# Fitting a two-helix minibinder to an ArsR regulator

A phenylalanine sits on a helix of our target, an ArsR family transcriptional regulator from an unclassified Streptomyces, with a proline-bearing loop nearby. Against this site we place a 65-residue minibinder. All the structures and binding effects we discuss are computed, not measured.

Target sequence: MRELTQPAAEEIKIAEIFHALADPVRLQIVAQLADKGRDSCSAVGENIDVHRTTMSHHYRVLRESGVTWTEVEGRTRFVSLRRDDLNARFPGLLDAVLASCTDLG

Starting binder: SFLLRLIERAMEKNKELYKREKREIKRRTGDIEEFMKVRATYEKHMEELVELYEELEEEEAEENN

That phenylalanine is target F18, and the proline is target P91. The binder's first helix runs past F18 and target residues 92 to 104; its second covers target I14, F18 and the P91 loop. Every edit is to the binder, and the starting design is our first lead.

## Design 1

We begin with F2L, L6Q and H45F. Binder F2 touches target L27 and L104, L6 touches F18 and V97, and H45 touches F90, P91 and L93. The variant looks like a far worse binder in prediction. No reliable pose emerges; putting polar glutamine against a greasy patch is one possible cause.

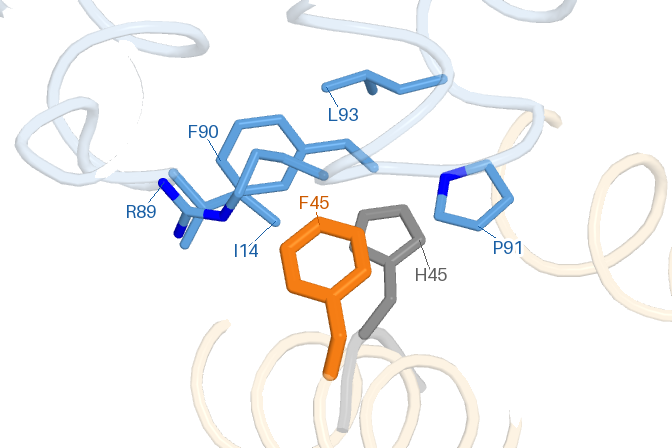
H45F laid onto the earlier pose near target I14, F90, P91 and L93, with the old side chain gray, the new orange and target residues blue. Throughout, dashed lines are the polar contacts of just the one model drawn; the text goes by what most predictions agree on, which may be fewer bonds.

## Design 2

H45F returns, with T41I and E21R. In the second helix, H45 and T41 both meet target P91; E21 has no steady partner. With these edits, the binder is predicted to bind better, and this becomes the current lead. F45 adds target I14 to the histidine's contacts, I41 stays on P91, and binder N14 gains a hydrogen bond to P91's backbone. Greasier side chains plausibly suit this nonpolar patch, though the edits share the credit.

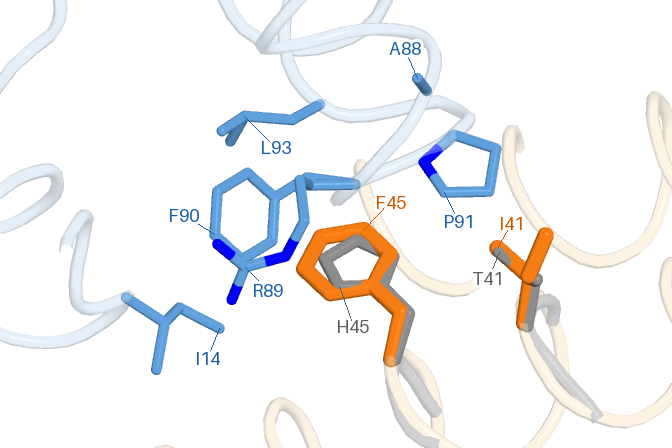
H45F and T41I beside target I14, F90, P91 and L93.

## Design 3

Next come I7V, L17E and V50A. Binder I7 rests on target F18, L17 grazes P91, G92 and D95, and V50 makes no lasting contact. The computed call is weaker binding than the current lead. V7 still reaches F18, while E17 lands near target D95, where like charges may repel.

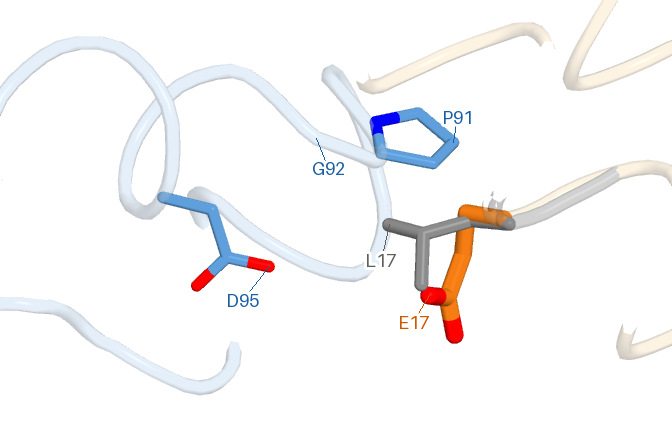
L17E beside target P91, G92 and D95.

## Design 4

Now L17E comes with M36E and Y42H. Binder L17 skims the P91 loop, Y42 leans on P91, and M36 has no steady partner. This variant looks like a better binder in the model and takes the lead. E17 and H42 both touch target P91, while binder N14 loses its hydrogen bond. The contacts hardly explain the gain, but glutamate at 17 is evidently not enough to spoil a design.

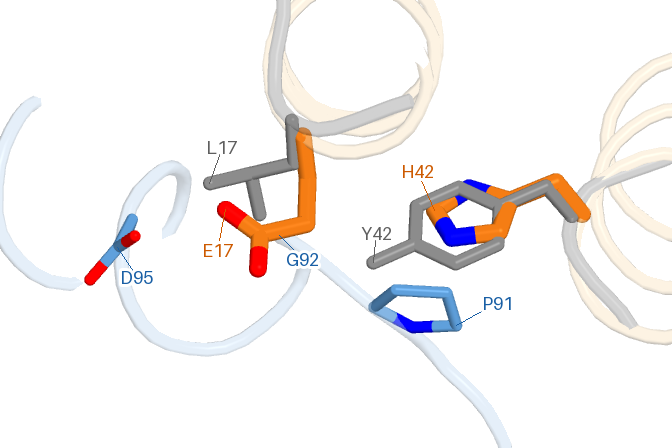
L17E and Y42H beside target P91, G92 and D95.

## Design 5

Consider R9M, I41F and L49I. Binder R9 hydrogen-bonds to target S100 and forms a salt bridge with D103; I41 touches P91, and L49 touches I14 and F18. If we make these edits, we expect far worse binding. The placement becomes uncertain. Methionine cannot replace arginine's polar bonds, and branched isoleucine may fit differently from leucine.

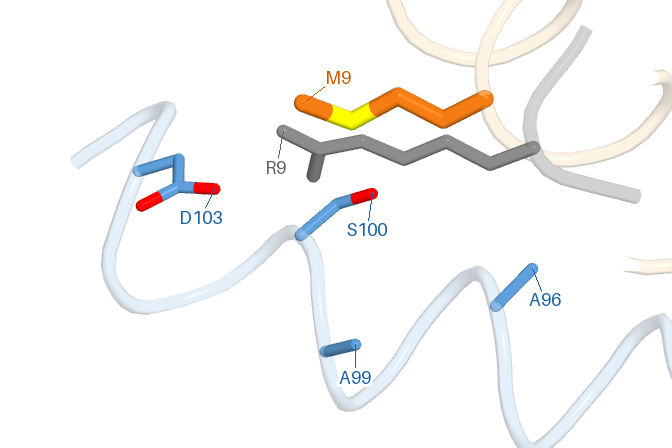
R9M near target A96, S100 and D103.

## Design 6

Here we try N14A, I41T and H42F. Binder I41 and H42 lie against target P91, which N14 only brushes. Predicted binding is about unchanged, so the current lead stays. T41 keeps its contact, A14 grazes the loop, F42 has no steady partner, and binder K44 approaches the like-charged target R89. This edge seems fairly tolerant.

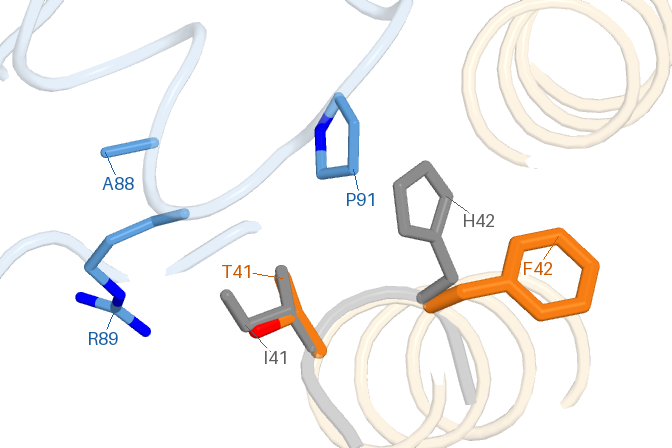
I41T and H42F near target A88, R89 and P91.

## Design 7

The edits are A10S, E17A and H42Y. Binder A10 lightly touches target F18, L93 and A96, while E17 and H42 meet P91. The modelled variant looks like a much poorer binder, with no dependable pose. Tyrosine served at 42 in earlier leads, so suspicion falls more on a hydroxyl in nonpolar surroundings at 10, or the shortened residue 17.

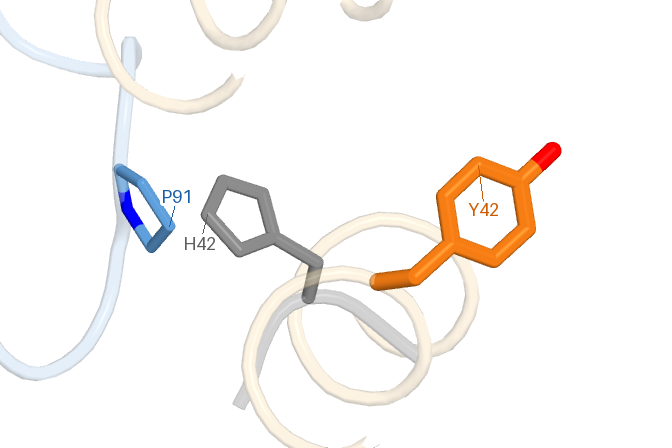
H42Y laid onto the earlier pose beside target P91.

## Design 8

Now take K13V, E17F and L52M. Binder K13 lies along target G92, D95 and A96, E17 meets P91, and L52 covers A15 and F18. With these edits, binding is predicted to be far worse. No pose is trustworthy. Valine lacks lysine's reach and charge, which may matter beside acidic D95.

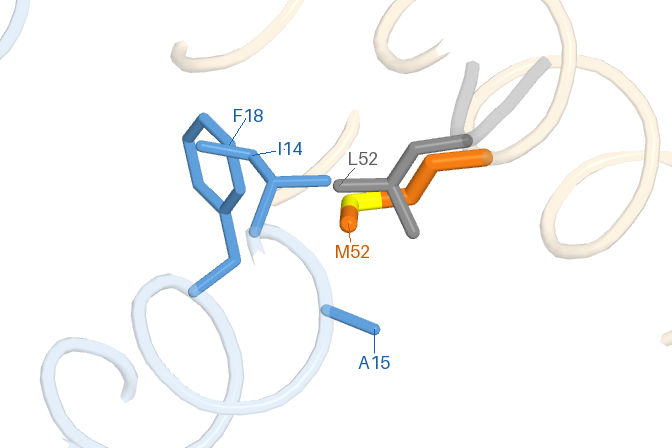
L52M near target I14, A15 and F18.

## Design 9

We turn to F2L, I41E and F45W. Binder F2 touches target L27, S100 and L104, I41 touches P91, and F45 sits among I14, F90, P91 and L93. The prediction is greatly weakened binding. The model finds no convincing placement; tryptophan may be too bulky here, and glutamate may suit the proline poorly.

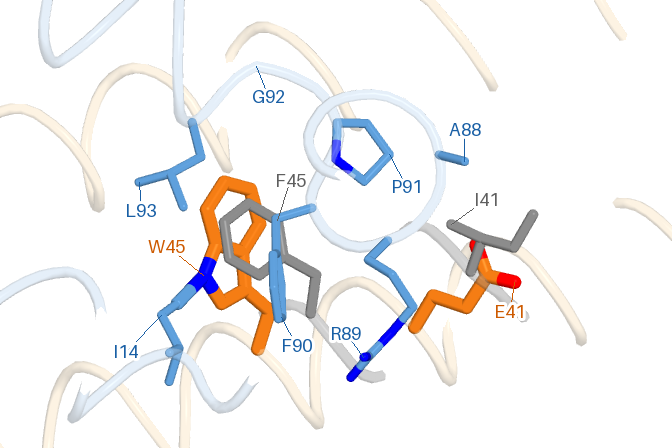
F45W and I41E near target I14, F90, P91 and L93.

## Design 10

This design carries I7V, N14G and K44R. Binder I7 contacts target F18, N14 brushes P91, and K44 has no steady partner. The variant looks like a better binder by computation and becomes the current lead. V7 keeps F18, G14 grazes P91 and G92, and R44 stays free. Binder R21 now rests on P91 as H42 leaves it. Removing the side chain at 14 may let the loop settle differently, but no edit is tested alone.

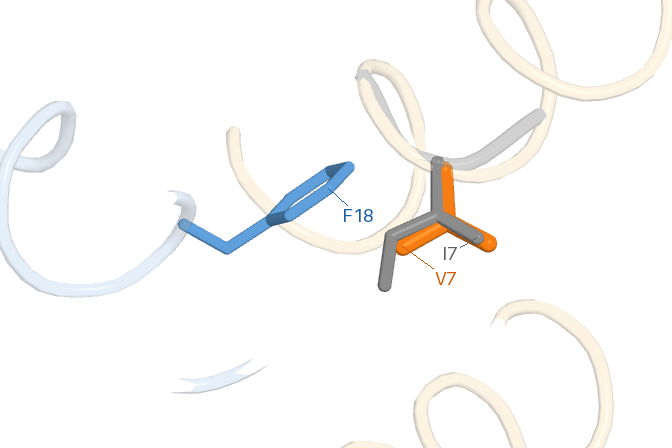
I7V beside target F18.

## Design 11

Next are E17S, F45V and L49H. Binder E17 touches target P91 near D95, F45 covers I14 and the loop, and L49 spans I14 and F18. If these edits are made, we expect much worse binding. No credible pose results. Shrinking 45 while making 49 polar probably undermines their shared hydrophobic patch.

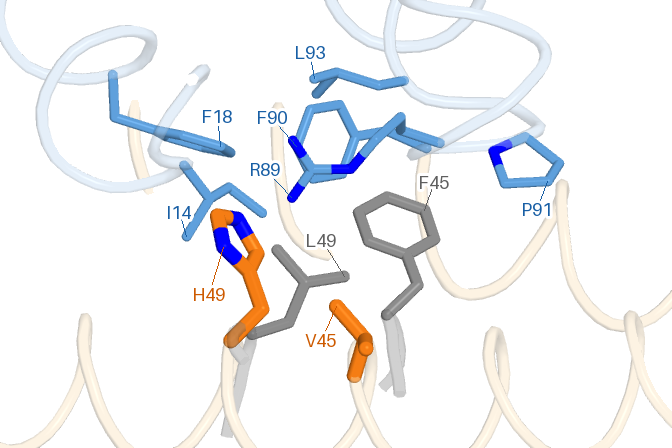
F45V and L49H laid onto the earlier pose near target I14, F18, F90 and L93.

## Design 12

We try L6N, L49F and L56T. Binder L6 meets target F18, A96 and V97, L49 meets I14 and F18, and L56 just reaches H19. The computed verdict is sharply weakened binding, without a settled pose. Asparagine may be too polar beside F18, and phenylalanine too large for the space at 49.

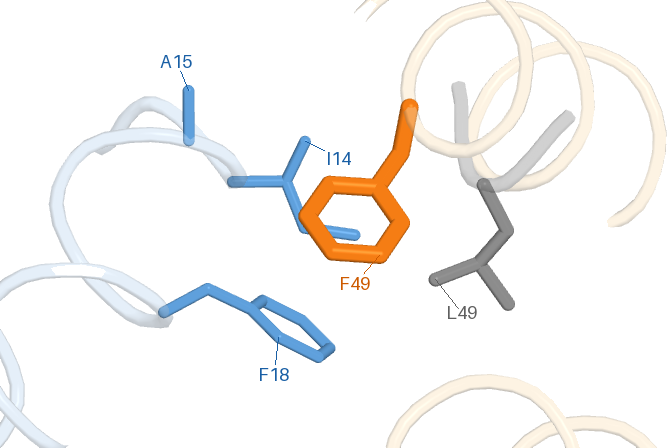
L49F laid onto the earlier pose near target I14, A15 and F18.

## Design 13

Here come R9K, K13H and L49K. Binder R9 bonds to target S100 and D103, K13 lines G92, D95 and A96, and L49 covers I14 and F18. In prediction, this looks like a far poorer binder. Its position is unresolved. Burying a charge at 49 could be enough, so we learn little about lysine at 9.

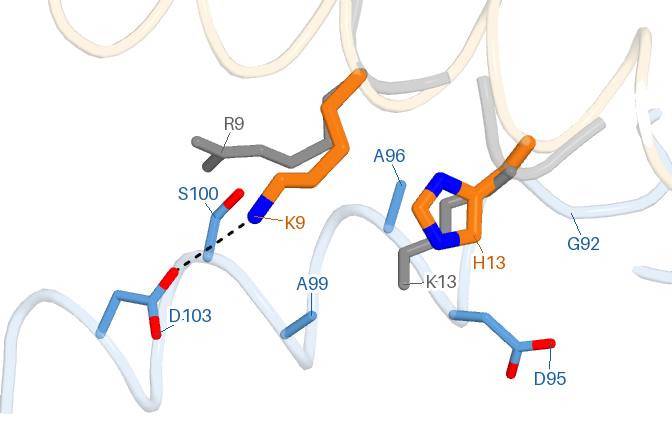
K13H and R9K near target D95, A96, S100 and D103.

## Design 14

Now we make F2L, R9S and I41Y. Binder F2 touches target L27 and S100, R9 bonds to S100 and D103, and I41 rests on P91. With these edits, the binder is expected to bind far worse. L2 only skims its partners, S9 retains just A96, and Y41 meets R89 instead of P91. Lost packing and lost polar bonds probably both contribute.

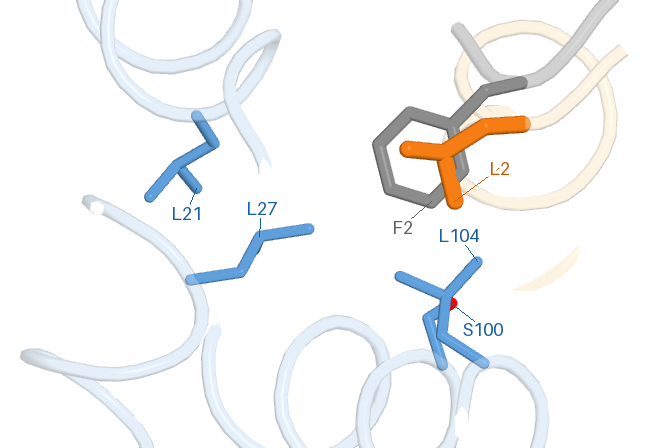
F2L near target L27, S100 and L104.

## Design 15

Consider E17N, F45M and L52M. Binder E17 touches target P91, F45 bridges I14 and the loop, and L52 covers A15 and F18. The predicted call is much weaker binding. N17 and M52 keep their packing partners, but M45 misses I14, and binder R21 loses a hydrogen bond to the backbone of target N87. Flexible methionine may fill this space less well than a ring.

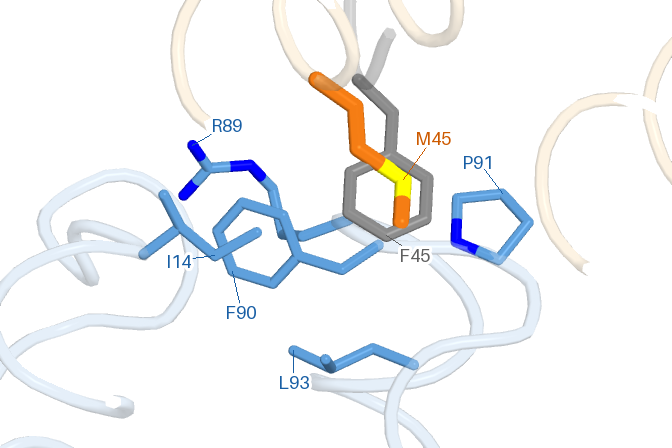
F45M near target I14, F90, P91 and L93.

## Design 16

The edits are K19R, I32E and E63A, at binder positions with no steady target contact. The modelled variant looks neither better nor worse than the current lead, which we keep. The new side chains also stay clear of the target, which likely explains the indifference.

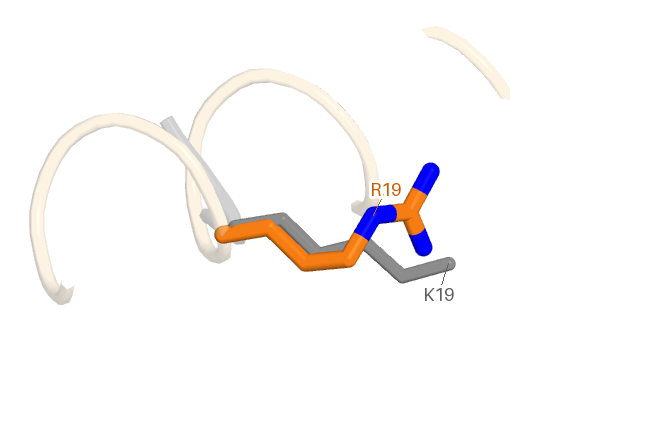
K19R, with no target residue close enough to draw.

## Design 17

We make L6F, V7E and L56N. Binder L6 and V7 both contact target F18, and L56 brushes H19. Given these edits, binding is predicted to be far worse. There is no reliable pose, plausibly because extra bulk and a charge arrive beside F18.

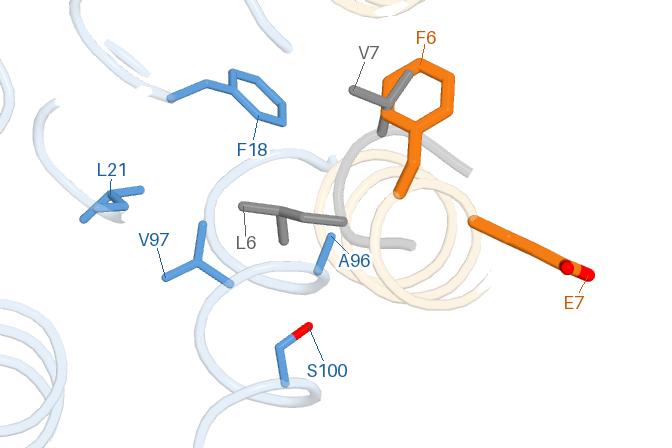
L6F and V7E laid onto the earlier pose near target F18, A96 and V97.

## What this target wants

The best overall is design 10, carrying I7V, N14G, L17E, E21R, M36E, T41I, Y42H, K44R and H45F. It is predicted to bind far better than the start, with a confidently modelled interface.

Final binder: SFLLRLVERAMEKGKEEYKRRKREIKRRTGDIEEFEKVRAIHERFMEELVELYEELEEEEAEENN

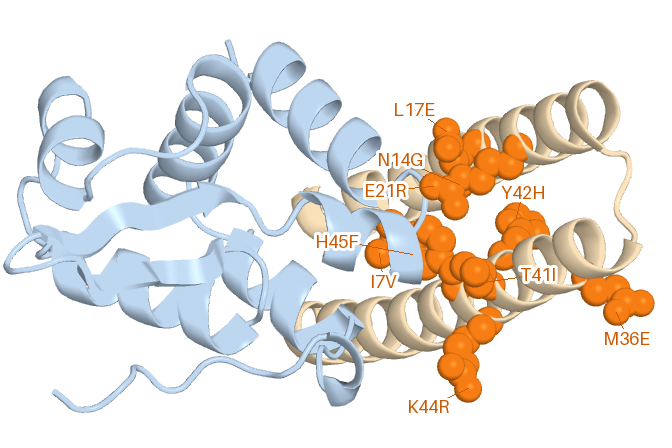
The final complex, with the target pale blue, the binder pale orange and side chains that differ from the start as orange spheres.

Because edits always come in groups, each preference is an inference. The predictions favor aliphatic side chains around target F18: leucines at binder 3, 6, 49 and 52, and valine or isoleucine at 7. They favor phenylalanine at binder 45, linking target I14 to F90, P91 and L93, and at binder 2, against target L27.

Along the polar edge, they favor binder R9 reaching target S100 and D103, and K13 lying beside D95. Around target P91, the favored design has binder G14, E17, I41 and R21, which also bonds to the N87 backbone; threonine at 41 appears acceptable.

The predictions argue against polar groups or extra bulk at binder 6 and 49, against replacing F45 with something smaller or larger, and against giving up R9's bonds. Positions away from the interface, such as binder 19, 32 and 63, appear to leave more freedom.